The starting design is a 93-residue helical minibinder set against xanthine dehydrogenase from Bacillota, possibly a single domain of it.

Target sequence: MEFLRTLKALKESGTYRDNIIITVMTGDYANSKAIVSQGEITYTNNEKYNWKSIIGIIPKNKKSQLVEMNGEKIYIEFMKNKYSVVVCGAGHISISIIKMCNLLDLPVTVIDDRITFVNNAINAGADFTVCEPFEKALDTINGDSSTFFIIVTRGHRYDQECLKKIINKDNAYIGMIGSKVRVGKVLNGLEEEGISRDKLNKVYTPIGLDIGAETPAEIAVAIMAQIIDVKNKETGSSTYSDELLDGIMDESVKKIPKALVTIVSRKGSAPREVGTKMAVLKDGTMIGTIGGGCVEAGIRQVAFSSMDQSVSKLVQVDMTGREAEDEGMVCGGIVEIFVEPLI

Starting binder: MTRIRLLLPRYPGDRKRRKLLNRFFFSVYSKDFEFLDQVTREEMQEVVDFLREVRRRGDREGMEAIRDHFRENLDGEEARELARRARARLAAR

In silico complex, binder last:
Amino acid sequence: MEFLRTLKALKESGTYRDNIIITVMTGDYANSKAIVSQGEITYTNNEKYNWKSIIGIIPKNKKSQLVEMNGEKIYIEFMKNKYSVVVCGAGHISISIIKMCNLLDLPVTVIDDRITFVNNAINAGADFTVCEPFEKALDTINGDSSTFFIIVTRGHRYDQECLKKIINKDNAYIGMIGSKVRVGKVLNGLEEEGISRDKLNKVYTPIGLDIGAETPAEIAVAIMAQIIDVKNKETGSSTYSDELLDGIMDESVKKIPKALVTIVSRKGSAPREVGTKMAVLKDGTMIGTIGGGCVEAGIRQVAFSSMDQSVSKLVQVDMTGREAEDEGMVCGGIVEIFVEPLI
Amino acid sequence: MTRIRLLLPRYPGDRKRRKLLNRFFFSVYSKDFEFLDQVTREEMQEVVDFLREVRRRGDREGMEAIRDHFRENLDGEEARELARRARARLAAR
Repeated sequence: MEFLRTLKALKESGTYRDNIIITVMTGDYANSKAIVSQGEITYTNNEKYNWKSIIGIIPKNKKSQLVEMNGEKIYIEFMKNKYSVVVCGAGHISISIIKMCNLLDLPVTVIDDRITFVNNAINAGADFTVCEPFEKALDTINGDSSTFFIIVTRGHRYDQECLKKIINKDNAYIGMIGSKVRVGKVLNGLEEEGISRDKLNKVYTPIGLDIGAETPAEIAVAIMAQIIDVKNKETGSSTYSDELLDGIMDESVKKIPKALVTIVSRKGSAPREVGTKMAVLKDGTMIGTIGGGCVEAGIRQVAFSSMDQSVSKLVQVDMTGREAEDEGMVCGGIVEIFVEPLI
Repeated sequence: MTRIRLLLPRYPGDRKRRKLLNRFFFSVYSKDFEFLDQVTREEMQEVVDFLREVRRRGDREGMEAIRDHFRENLDGEEARELARRARARLAAR
């Protein structure tokens, strides 16, 4: 439970960094956990475990997966922060962006070095503001794989400055205002300074969908529509949902024994991705799903055993048989599932 | 403002509370105390509750960030003016 409380606090933090969750699944150290941020351990329930050796083998592809080391199976999970928006510039377009971010429940940070414009952003509902020159402000914003950067400053010189500071940051999206001609010059200039053309080609510029937008509000609509498109096409989103965490921590079920169930590997076609989770309560209540049908029924008994024995279990579920066809399931895969007691 | 921006999410509260706190600390930075004339008693109490919460938790870094924010942005007379306006809002109604 301390792990989940720590994780919930991290999800609600305003810091721009990704977290990696490491869980030992087999052997004498089964259910040992660590949270790693920027190569450093920020939480563990077993300080005697050799986490350094695992940190050195974290996959570069940033896909949550099961790995093996020294005869142990270890689950490495890449957790994304909540999506957020950083707007460089606090002009008229930015005011409409802020209002739409509020409508969409997207936290927004606004940067401008002019006090009056920053105050307008606050009054429009910005979550955070930075009243500093862009270079100084952006040095304090690291970005992560859930960060959307929007560059809509008062002039192309400032747009260029922002892009130069942002281009190497982790992000979900970088967009920059400008005409096609001016944008081309900016990108060529940055390439000549040694910035990878591959990174520059990922910048959305001119920013926004091409819908004939003319007014600042219409331009903001075009920008936010493009951001929604990018956001909703992403895969591998966080698997510790607010629904799951809030359900587990609900006061009404505090005393009921619980187990957490995670899909940690799969072969073939399966209804849910690696990292999918549900909670099983001893009263039969389930929070979330791992795909329904006989998979959930079979795992319920394992979850009850895990609760009663206070022992984690890694089990394989084979869905390739006639029984899966009889349930009307369109899957023929094999999954590995980790079941852990929540104490 | 950077230390304040990093401090606020560490404390429980919805987006409305975080926006209110950001507005308050920015009013200190900008020396624009007219914001304080516009807040409700309940909103001003929310600001006070946050300041108390930082202290109650023994958050040394948070208390230093808040102290430095006030010291860096307000002189003694400006700090007294802020306090007078805050007391007036708490006493309203």

All structures and binding effects here are model predictions, not experimental findings.

Two binder helices form the interface. On helix 1, T2, R5 and P9 lie across target S13, F128 and T140. On helix 2, R15 and K19 face a polar, acidic patch at target N102, D105 and D127, while F26 rests among target I115, V118 and I122. Each variant is compared with the best design so far, called the reference.

## Variant 1

Q: Would you expect P9R/R18T to destabilise the binder–target complex?

A: No, the complex is likely stabilised. On helix 1, P9 touches target S13 and F128, whereas R9 keeps F128 and hydrogen-bonds to target Y16 and the G14 backbone. On helix 2, T18 settles against target F128, which R18 only grazes. Either mutation may be responsible, and both enter the reference.

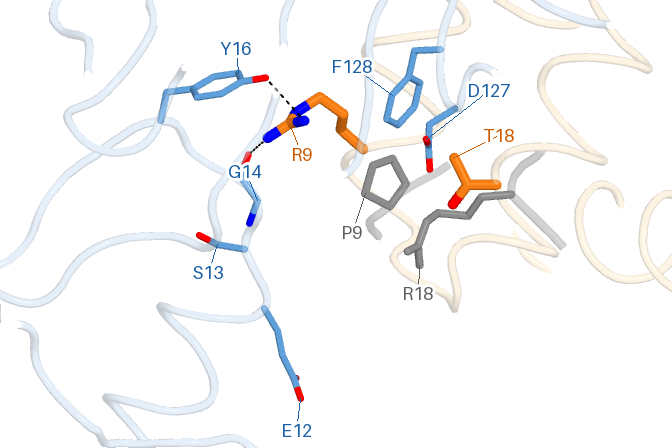
P9R/R18T near target G14, Y16 and F128, with old side chains gray, new ones orange and target residues blue. Dashes in these pictures mark polar contacts in a single prediction; the discussion ignores those that don't recur across predictions.

## Variant 2

Q: Does R9Y/R15M reduce the binder's affinity for the target?

A: Yes, predicted affinity falls sharply. The variant cannot be placed reliably, so its contacts are unknown. Methionine cannot form R15's salt bridges with target D105 and D127, a plausible cause, though R9Y may contribute.

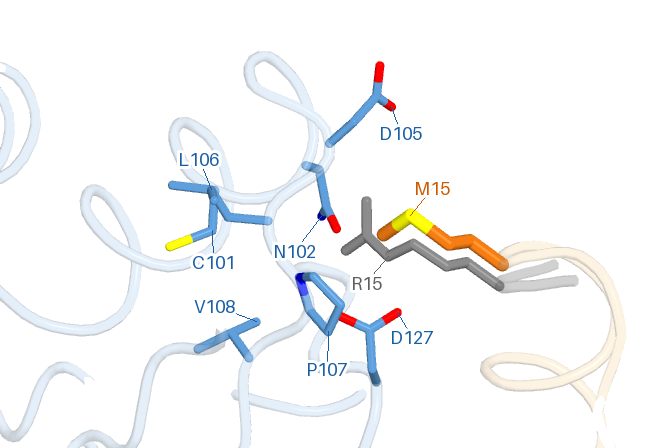
R15M beside target N102, D105 and D127.

## Variant 3

Q: Is the effect of R15N/K19N on affinity positive, negative, or null?

A: Strongly negative, as modelled, with no dependable binding arrangement. In the reference, both helix 2 residues hydrogen-bond to target N102 and meet D127. Short, neutral asparagines probably lack the reach and charge for this patch.

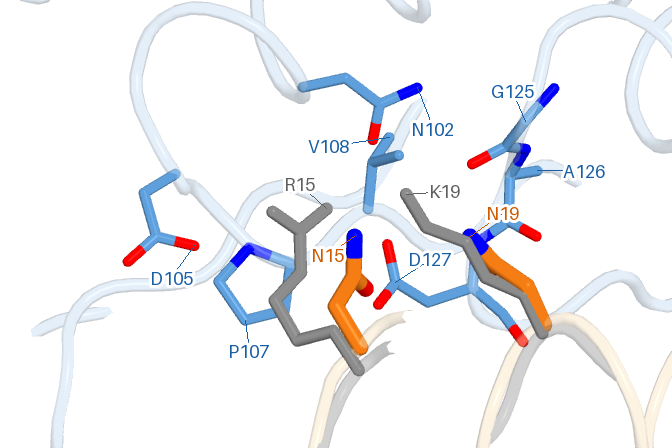
R15N/K19N overlaid on the reference pose, near target N102, D105 and D127.

## Variant 4

Q: Would you expect M1H/S30V to destabilise the complex?

A: No, stability likely stays about the same. At the binder's N-terminus, H1 gains a hydrogen bond to the target C131 backbone. V30 touches target I115 as serine does, but binder F26 loses its I115 contact. These changes may offset each other, and neither mutation is kept.

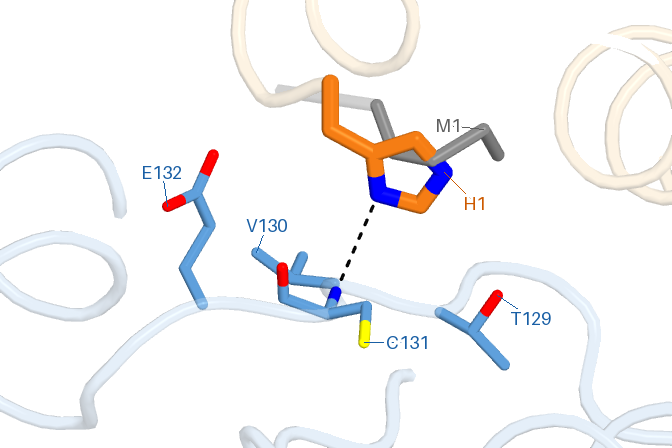
M1H beside target T129, C131 and E132.

## Variant 5

Q: Does L8F/S30G reduce affinity for the target?

A: Yes, a large drop is predicted, and the binder's placement becomes uncertain. In the reference, L8 leans on target F128 and S30 on target I115. Phenylalanine might crowd the first site, or glycine might loosen helix 2, but no new contacts are available to decide.

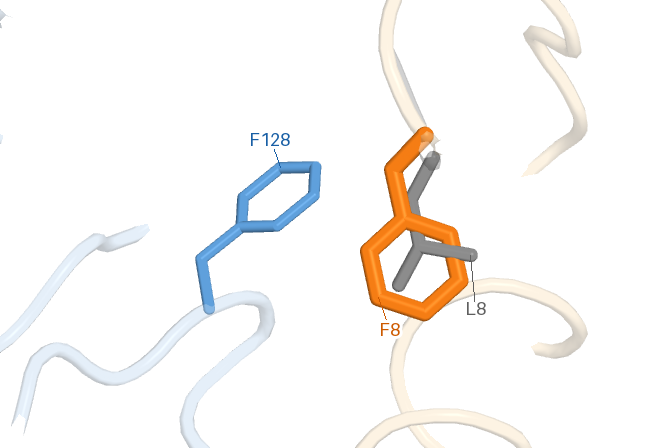
L8F overlaid on the reference pose, beside target F128.

## Variant 6

Q: Is the effect of K19R/F26M on affinity positive, negative, or null?

A: The computed effect is strongly negative, and no trustworthy pose emerges. The F26 ring covers target I115, V118, N119 and I122, a largely hydrophobic surface that flexible methionine may fit less well. The share due to K19R, opposite target N102, cannot be separated.

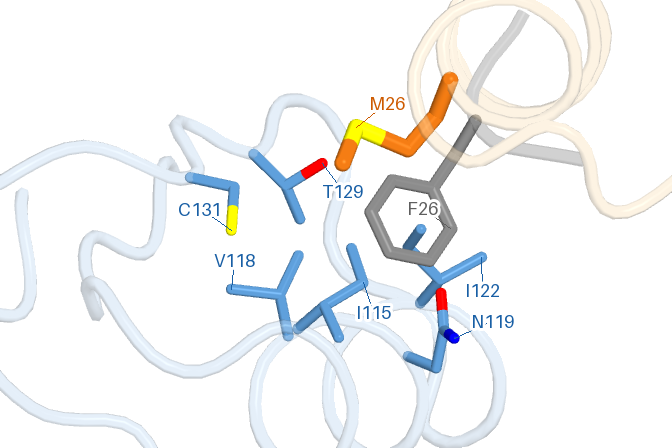
F26M among target I115, V118, N119 and I122.

## Variant 7

Q: Would you expect R5Y/E34S to destabilise the complex?

A: No, it is likely stabilised considerably. R5 touches target F128 and hydrogen-bonds to T140. Y5 instead hydrogen-bonds to target Y16 and nestles among T109, F128, V130 and I141, a mostly nonpolar site suited to a ring. Binder M1, T2 and L6 also gain contacts, while S30 leaves target I115. Position 34, on helix 3, makes no lasting contact either way, so Y5 is the likelier cause, though it is not tested alone. Both mutations join the reference.

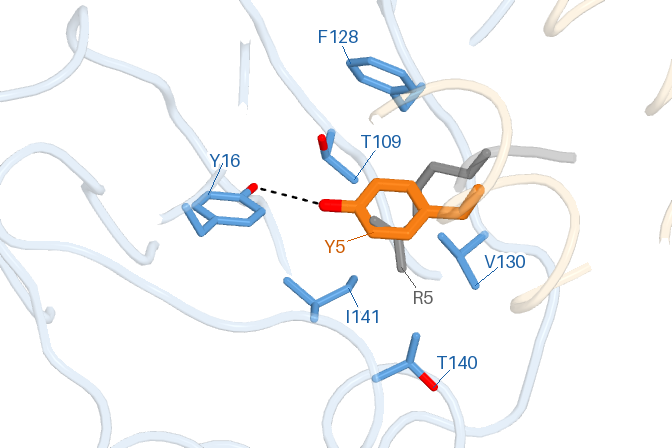
R5Y among target Y16, T109, F128, V130 and I141.

## Variant 8

Q: Does L8Q/R15L reduce the binder's affinity?

A: Yes, modelled affinity drops steeply. Q8 preserves leucine's contact with target F128. L15 still touches target P107 and D127, but arginine's salt bridges and hydrogen bonds are gone, which probably explains much of the loss.

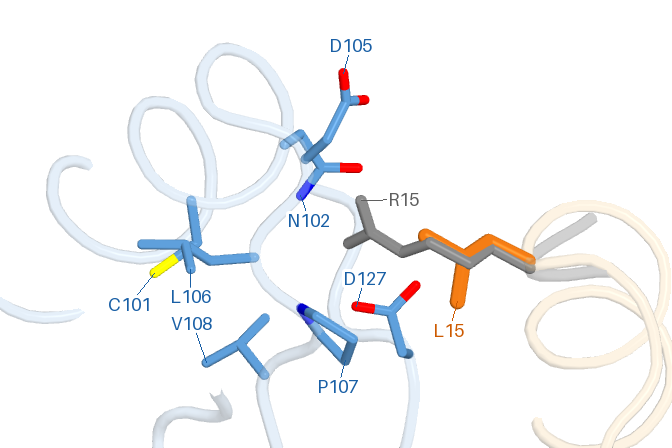
R15L near target D105, P107 and D127.

## Variant 9

Q: Is the effect of N22T/Y29F on affinity positive, negative, or null?

A: Roughly null, by prediction. On helix 2, T22 trades asparagine's hydrogen bonds with target T129 for one to the D127 backbone and broader packing. F29 lies against target I115 and C131 as tyrosine does, suggesting the hydroxyl is dispensable. The reference stands.

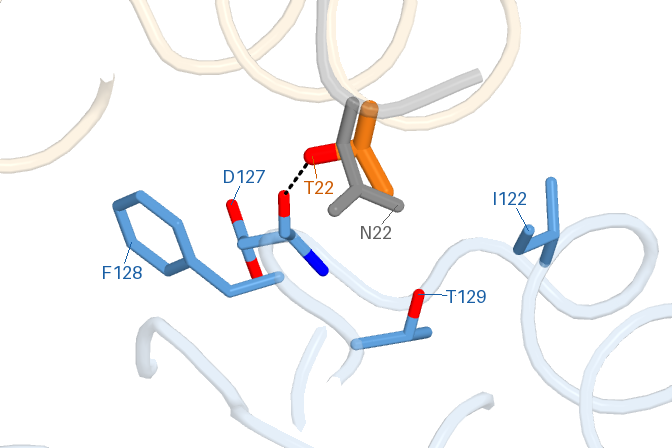
N22T beside target I122, D127, F128 and T129.

## Variant 10

Q: Would you expect R15N/K19S to destabilise the complex?

A: Yes, it is likely destabilised severely. N15 and S19 only brush target D127, losing the salt bridges and the hydrogen bonds to target N102 and the L106 and G125 backbones. Again, short neutral side chains seem unable to engage this patch.

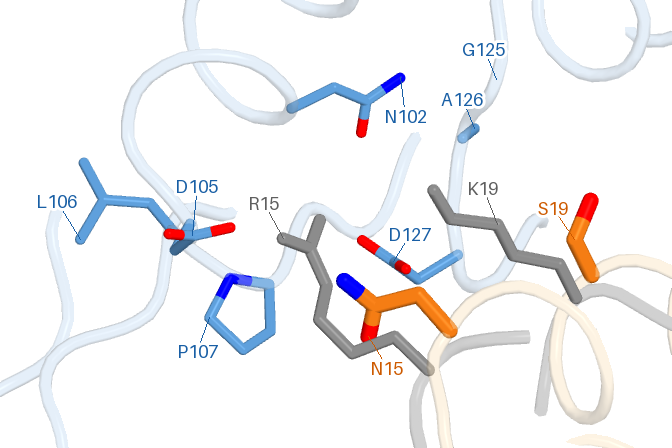
R15N/K19S facing target N102, D105, G125 and D127.

## Variant 11

Q: Does R9P/K19R reduce affinity for the target?

A: Yes, it is expected to reduce it. P9 has no lasting contact, giving up R9's hydrogen bonds to target G14 and Y16. R19 retains lysine's hydrogen bonds and adds a salt bridge with target D127. Proline, which can also distort a helix, is thus the more plausible cause.

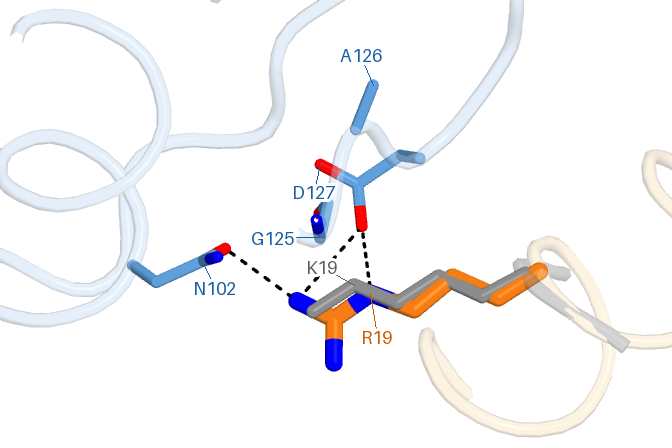
K19R beside target N102, G125 and D127.

## Variant 12

Q: Is the effect of T2A/E46Q on affinity positive, negative, or null?

A: Essentially null in the model. A2 keeps threonine's contact with target T140 and loses K136, perhaps compensating with a backbone hydrogen bond to target E132. Position 46, on helix 4, engages the target in neither form. Neither mutation is kept.

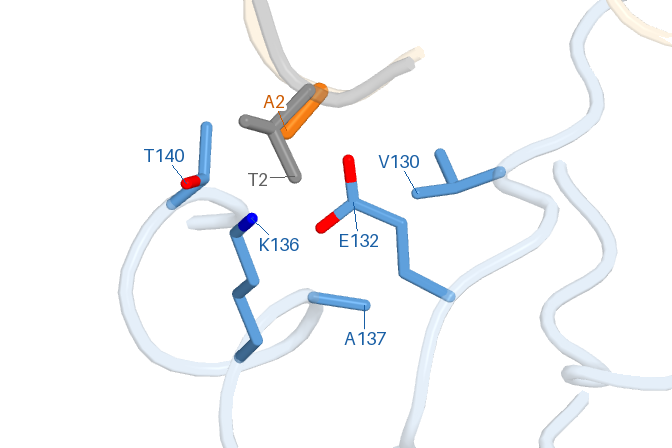
T2A near target E132, K136 and T140.

## Variant 13

Q: Would you expect M1H/R9F to destabilise the complex?

A: No, stability is likely little changed. H1 keeps methionine's contacts with target E132 and adds C131. F9 loses arginine's hydrogen bonds but spreads over target G14, T15, Y16 and F128, so packing may substitute for polar contacts here. The reference is retained.

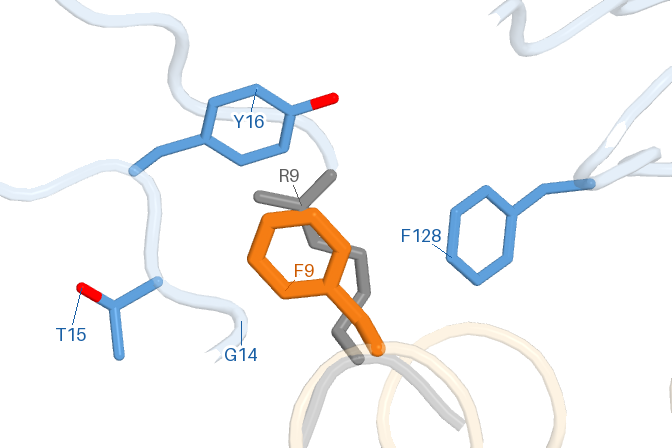
R9F against target G14, T15, Y16 and F128.

## Variant 14

Q: Does K19M/F26L reduce the binder's affinity?

A: Yes, predicted affinity declines. M19 forfeits lysine's hydrogen bonds to target N102 and G125, lying instead along I122, N123 and G125. L26 keeps most of the ring's contacts but misses target I122, and binder R15 loses its salt bridge with target D105. Either mutation could contribute, and neither is kept.

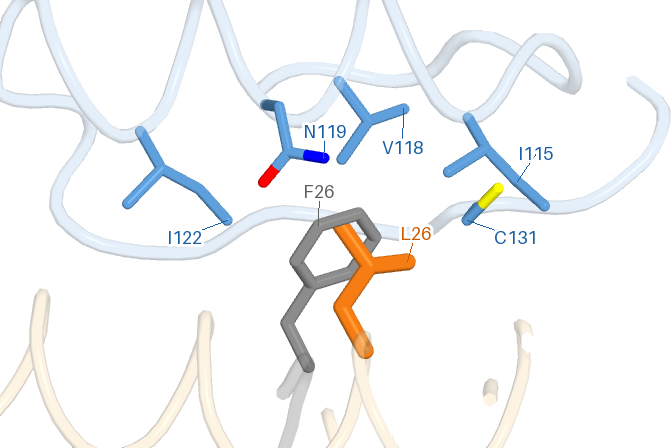
F26L among target I115, V118, I122 and C131.

## The final design

The best design overall is variant 7, which carries R5Y/P9R/R18T/E34S and is predicted to bind far better than the start, with a confidently modelled interface.

Final binder: MTRIYLLLRRYPGDRKRTKLLNRFFFSVYSKDFSFLDQVTREEMQEVVDFLREVRRRGDREGMEAIRDHFRENLDGEEARELARRARARLAAR

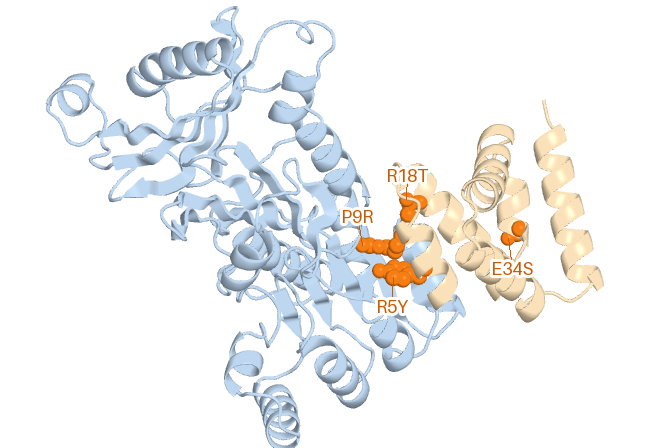
The final complex, with the target pale blue, the binder pale orange and the R5Y/P9R/R18T/E34S side chains as orange spheres.

On binder helix 1, the predictions favour tyrosine at position 5, in the site around target F128, V130 and I141, and arginine or phenylalanine at 9, against target Y16. On helix 2, they favour long, positive side chains at 15 and 19, facing target N102, D105 and D127, and phenylalanine at 26, over target I115, V118 and I122. Binder positions 1, 2, 22 and 29 tolerate the substitutions tried.

Although mutations always come in pairs, the predictions argue most clearly against replacing R15 with a neutral residue. More tentatively, they discourage proline at 9, neutral residues at 19, aliphatic replacements for F26, and the L8F/S30G pair.